# A nanobody against a Metamycoplasmataceae thioredoxin family protein

A cysteine, the second of the pair characteristic of thioredoxins, marked one end of the binding site on this thioredoxin family protein from Metamycoplasmataceae. The binder was a 118-residue nanobody, numbered sequentially along its chain. All structures and outcomes came from computation, with nothing measured in the laboratory.

Target sequence: MFSLLKFKEAEEFIKNNPNNIIYLLFTTNWCGDCHMMMPICESVSYEYSNHDNISFIQVDAEEAGIFRKDSPYKVERVPTHVFIKNSKIRSIMYEYITKDIIINEIDQLRYEK

Starting nanobody: QVQLVETGGGLVQPGGSLKLSCAASGSTSSITNMGWYRQAPGKQRELVATMLSGGGTISEDSVKGRFTISRDNAKNTVYLQMNSLKPEDTAVYYCNAHLRGFTLEEYWGQGTQVTVSS

Structure prediction before any mutation:
Amino acid sequence: MFSLLKFKEAEEFIKNNPNNIIYLLFTTNWCGDCHMMMPICESVSYEYSNHDNISFIQVDAEEAGIFRKDSPYKVERVPTHVFIKNSKIRSIMYEYITKDIIINEIDQLRYEK
Amino acid sequence: QVQLVETGGGLVQPGGSLKLSCAASGSTSSITNMGWYRQAPGKQRELVATMLSGGGTISEDSVKGRFTISRDNAKNTVYLQMNSLKPEDTAVYYCNAHLRGFTLEEYWGQGTQVTVSS
């Protein structure tokens, strides 16, 4: 299950949990693609519910003040899918992506040495 | 609708301990993260600690090593174990919860007073 955090809380979580793989999802409440994508993203989160080192965080991009602003997360569109390991951004994907793409990215990070 | 009820506040001497509890009731199946904020007189409400549904935590630096957050998901209850209490910890402690969704709607308890004084 994704946890909806304020941006400052999400950044603090990333710092406090350097050993976690973090799926960070930027959305807005008006974003139709976000609403369509969210059930797919939640389905992924339930498949990893027994992995306490994989975290699922949602942030409102307008509350964060970074939507279409210069930032490391490059939130130029919504939804923006950010995958983090070792407190570093590993990949950024935009808009609609398939469940298989999300699972493949998470599993690549899980098995990375 | 979610209701949050805090218990466990009180008066304690410096160096003492308290354990706060917050029970959620109502439409609790969509609760994602639960946590604790505090507000001292004349100050803004500030985060103390929060726990995600998956078990990861966030804590304020000034309470790390002294306060421990825990959660019983079956009871929809979050706890704050407060050890080595200092006068600076004196505040009203509020329980907070977020629901799954797209709106930043927060639910708050009524607060419980914690007073640390000799």

Initially, the binder's CDR3 reached target C34 and the surrounding residues, CDR2 lay against the helix carrying target E9, E12 and F13, and CDR1 met the target's N-terminus. Each variant was made from, and compared with, the best design so far.

## T50->Y

T50->Y in CDR2 was predicted to strengthen binding and was carried forward. The threonine had no consistent contact, and the tyrosine only grazed target E9. Elsewhere, binder N33 gained a hydrogen bond to the target's L4 backbone and binder L47 packed against target E9 and E12, while binder T32 and K64 lost contacts. The larger ring may have helped indirectly, by reseating the binder.

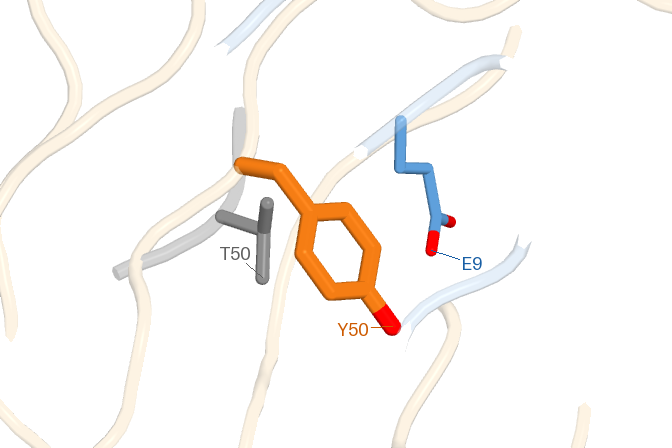
T50->Y beside target E9, with the old side chain gray, the new one orange and target residues blue. These views use one predicted model apiece and draw its polar contacts as dashes; the discussion ignores those that don't recur across predictions.

## L52->S

Predicted affinity fell sharply with L52->S in CDR2. The leucine had nestled against target S3, L5 and F13, whereas serine yielded no reliable pose. A small polar side chain probably could not cover this largely hydrophobic patch.

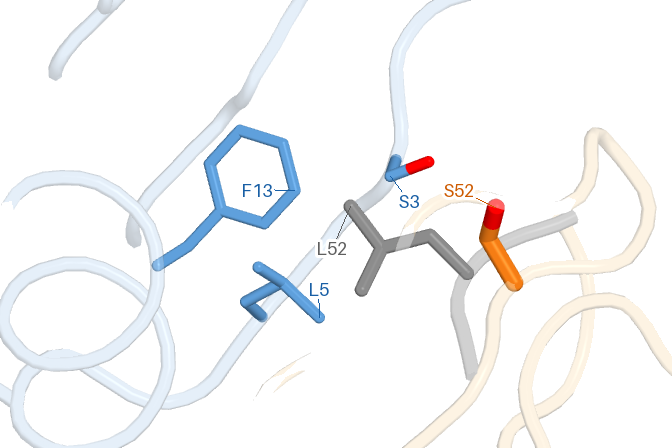
L52->S, overlaid on the earlier pose, with target S3, L5 and F13.

## I58->R

The calculation strongly disfavored I58->R in CDR2. Isoleucine had rested on target E9, E12 and F13, and with arginine the complex could not be placed confidently. Despite the nearby glutamates, this position seemed to need compact hydrophobic packing more than positive charge.

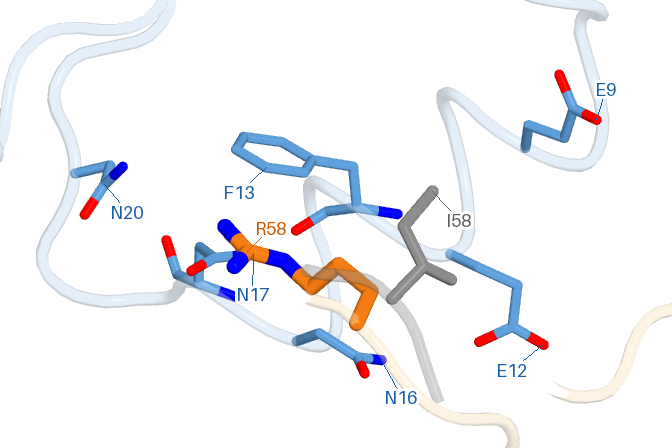
I58->R, overlaid on the earlier pose, near target E9, E12 and F13.

## E106->N

With E106->N in CDR3, the modelled interaction got weaker. A salt bridge to target K6 became a neutral hydrogen bond. Binder N96 also bonded to that lysine, but apparently did not make up for the lost charge pairing.

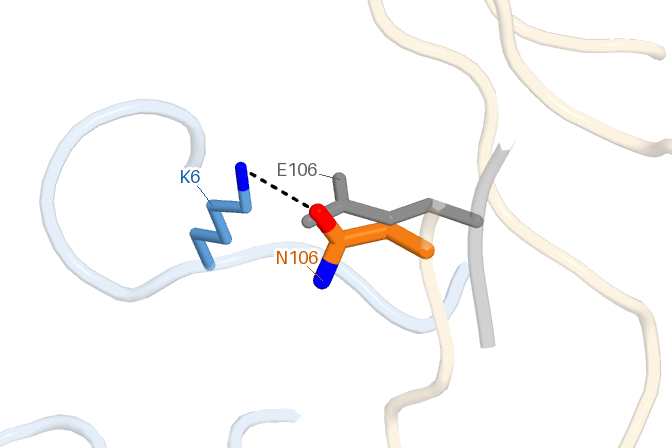
E106->N beside target K6.

## H98->R and L104->M

Together, the CDR3 mutations H98->R and L104->M raised predicted affinity, and both were kept. Histidine had hydrogen-bonded to the target's L4 backbone and packed against its L5. Arginine instead formed a salt bridge with target E9, although it sat near the like-charged K6. The flexible methionine retained the leucine's contacts with target L4 and K6 and added L5.

Binder L47 left the target helix, while binder T32 and K64 recovered contacts. Neither mutation was tested alone, so the gain belonged to the pair.

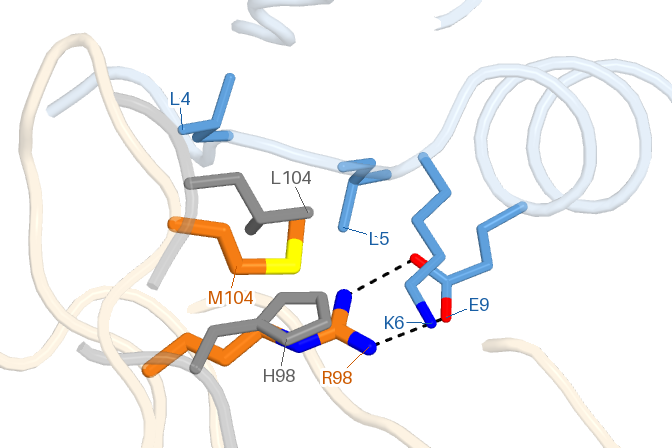
H98->R and L104->M with target L4, L5, K6 and E9.

## R100->P

R100->P in CDR3 left predicted binding about the same. Arginine had packed against target M1, while proline only skimmed M1 and F2, suggesting that this packing contributed little. Arginine was retained.

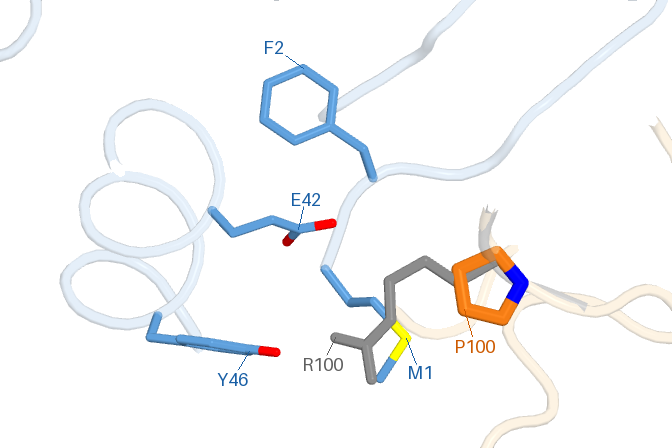
R100->P near target M1, F2, E42 and Y46.

## G101->Y

The modelled interaction became much weaker with G101->Y in CDR3. Glycine had lightly touched target L4 and Q58, and tyrosine packed against M38, E42 and Q58. However, binder R100 lost target M1, and binder F102 and T103 stopped packing on target N29, although F102 gained a backbone hydrogen bond there. The bulky ring may have disturbed the loop's fit.

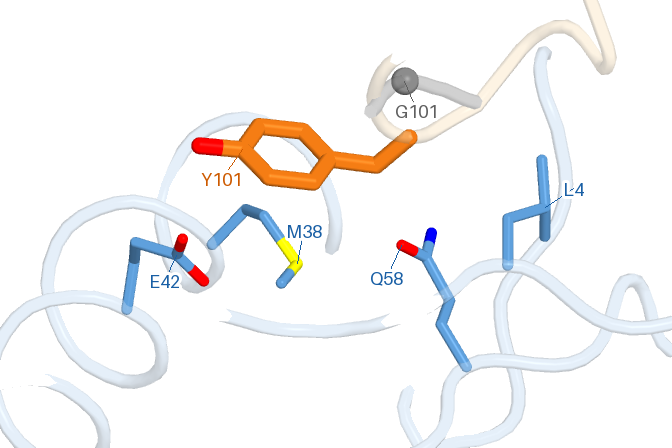
G101->Y with target L4, M38, E42 and Q58.

## T103->G

The calculation was essentially indifferent to T103->G in CDR3, which was not kept. Packing against target N29 faded to a light touch, while binder Y50 and I58 replaced binder M104 against target L5. The threonine side chain appeared dispensable.

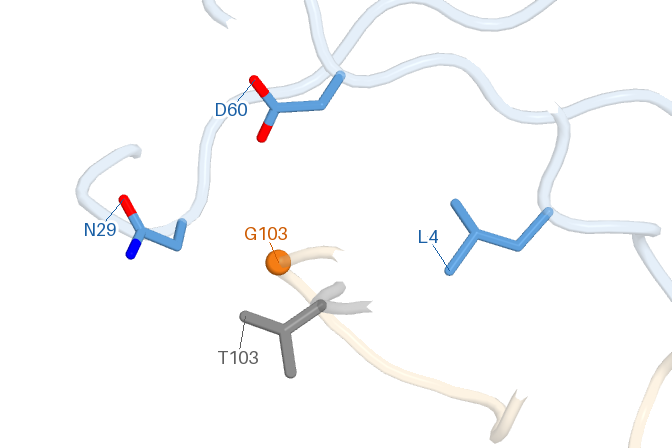
T103->G near target L4, N29 and D60.

## G56->Y

G56->Y in CDR2 was predicted to weaken binding. Where glycine had brushed target F13 and N17, tyrosine packed against F13, D52 and S55 and hydrogen-bonded to the D52 and I54 backbones. Binder L52 lost its contact with target I57. The added contacts did not explain the decline, but crowding or lost backbone freedom might have.

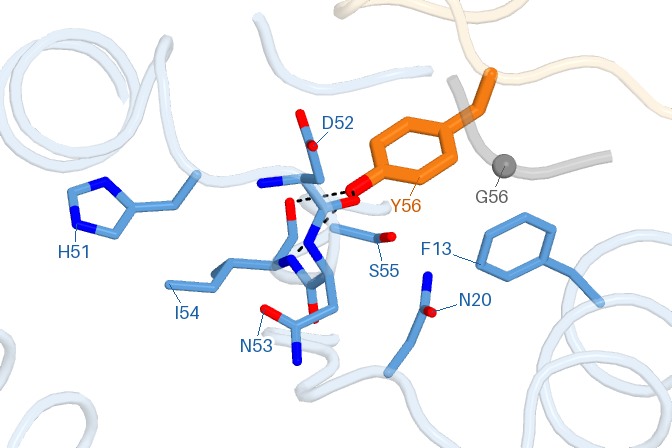
G56->Y with target F13, D52, I54 and S55.

## G56->Q and M104->W

Predicted affinity was lower when G56->Q in CDR2 was combined with M104->W in CDR3. Unlike glycine, glutamine packed on target F13 and hydrogen-bonded to S55 and the D52 backbone. Tryptophan kept methionine's contacts with target L4 and K6 but traded L5 for the acidic D60 and E63. Binder F102 also lost its packing on target T27, N29 and C34. Either mutation could have been responsible.

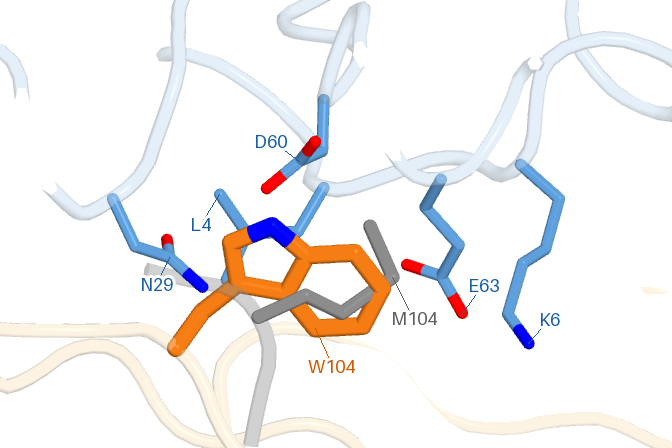
M104->W, with the earlier binder overlaid on the new pose, near target L4, K6, D60 and E63.

## I31->L

I31->L in CDR1 made no appreciable difference to predicted affinity and was set aside. Both isomers only grazed target M1, so their shape probably mattered little at this edge of the interface.

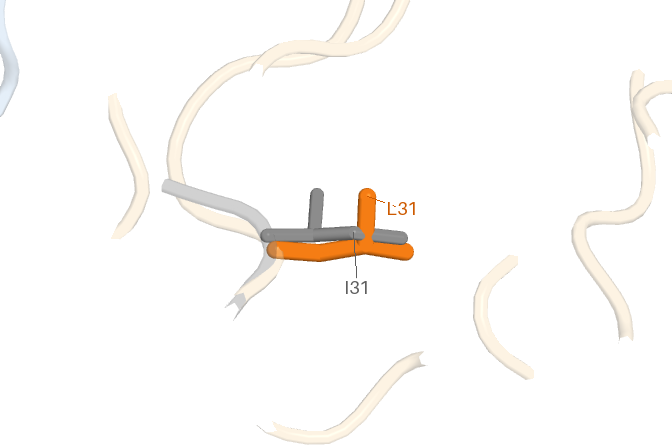
I31->L, with no target residue close enough to be drawn.

## S59->Q

The modelled interaction held steady with S59->Q in CDR2. Although longer, glutamine made the same glancing contacts with target E12 and N16 and added no hydrogen bond. Serine stayed.

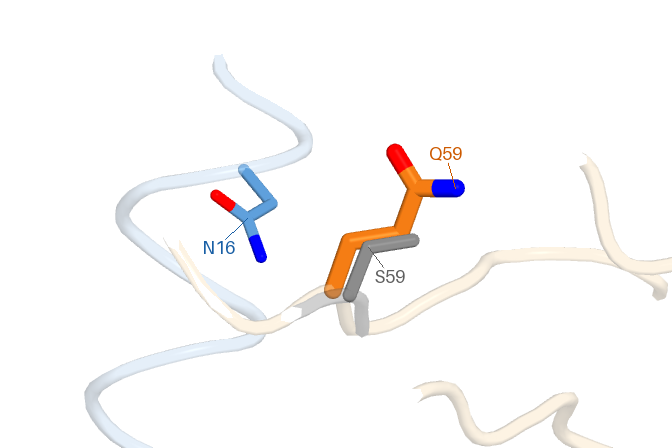
S59->Q beside target N16.

## G56->P

G56->P in CDR2 was disfavored by the calculation. Proline turned glycine's light touch on target F13 into real packing, as tyrosine and glutamine had. All three variants nevertheless lost predicted affinity, suggesting that this loop benefited from glycine's small size or its unusual range of backbone angles.

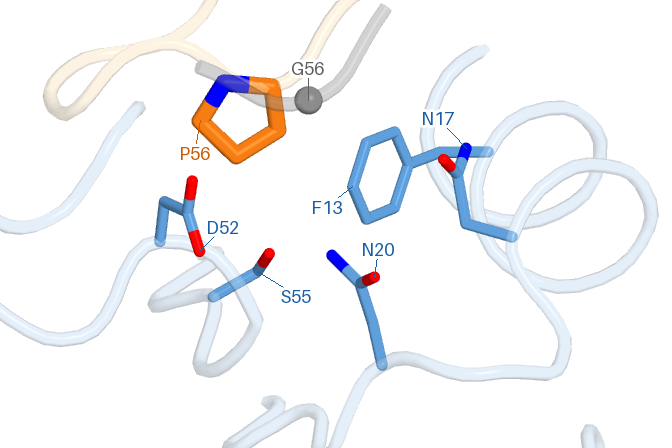
G56->P near target F13, N17, D52 and S55.

## N33->A

The modelled interaction got stronger with N33->A in CDR1, and this variant became the best design so far. Asparagine had by then only skirted target S3, L4 and L5, and alanine made no consistent contact. Next door, binder T32 gained packing on target F2 and a backbone hydrogen bond to S3, while binder M104 lost target K6. Trimming an underused polar side chain may have let CDR1 settle closer.

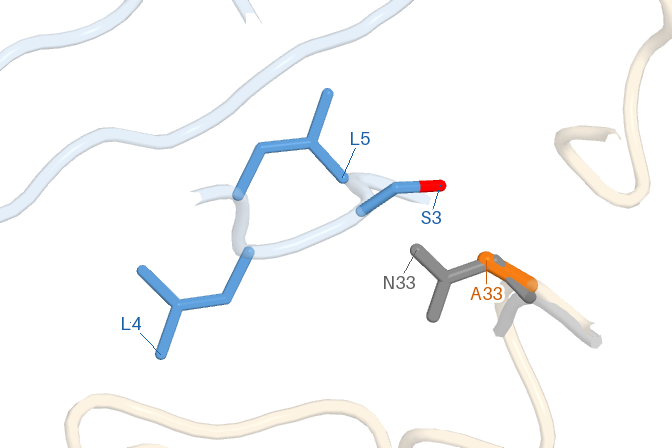
N33->A near target S3, L4 and L5.

## S30->E and S53->M

Combining S30->E in CDR1 with S53->M in CDR2 left predicted affinity roughly unchanged, and neither was adopted. Both serines had brushed target M1, and neither replacement found a lasting partner, consistent with peripheral positions.

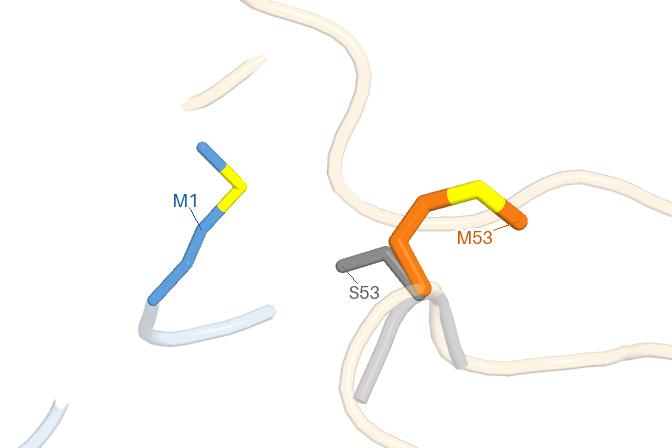
S53->M near target M1.

## F102->Y

Predicted affinity dropped with F102->Y in CDR3. Phenylalanine had fitted among target T27, N29, C34, H35 and M38. Tyrosine kept all but M38 and gained no hydrogen bond, so its hydroxyl probably shifted the ring or was buried without a partner.

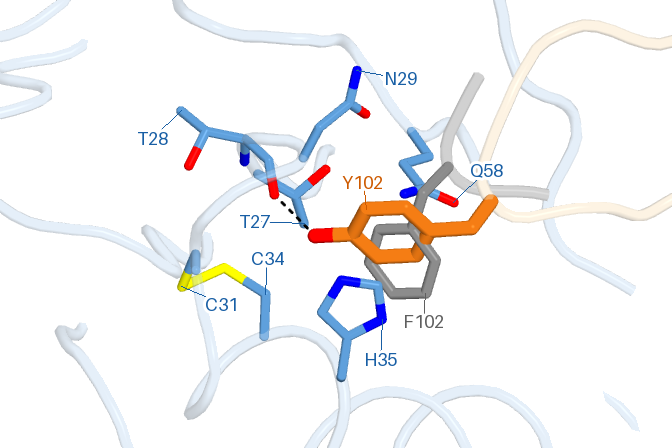
F102->Y among target T27, N29, C34 and H35.

## What the predictions favor

The best design overall carried N33->A, T50->Y, H98->R and L104->M. Its interface was modelled with confidence, and its predicted binding was far stronger than that of the starting nanobody.

Final nanobody: QVQLVETGGGLVQPGGSLKLSCAASGSTSSITAMGWYRQAPGKQRELVAYMLSGGGTISEDSVKGRFTISRDNAKNTVYLQMNSLKPEDTAVYYCNARLRGFTMEEYWGQGTQVTVSS

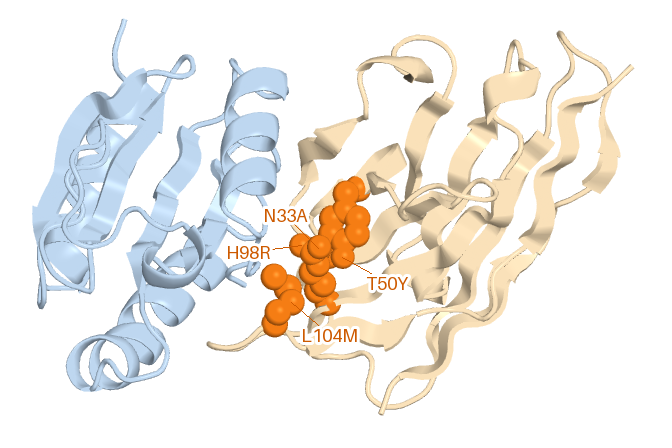
The final complex, with the target pale blue, the binder pale orange and the side chains that differ from the start as orange spheres.

The predictions favored hydrophobic anchors in two places: binder L52 and I58 around target F13, and the unsubstituted ring of binder F102 beside target C34 and M38. Between them, binder R98 and M104 were favored as a pair, engaging target E9, L4 and L5. An acidic residue at binder position 106 suited target K6, although its salt bridge did not persist in the final model.

Tyrosine at binder position 50 and alanine at 33 seemed to help through the surrounding contacts. Binder positions 30, 31, 53, 59, 100 and 103 tolerated the substitutions tried. The calculations argued against making the anchors polar or charged, and against replacing binder G56 or G101, even when the new side chain touched more of the target.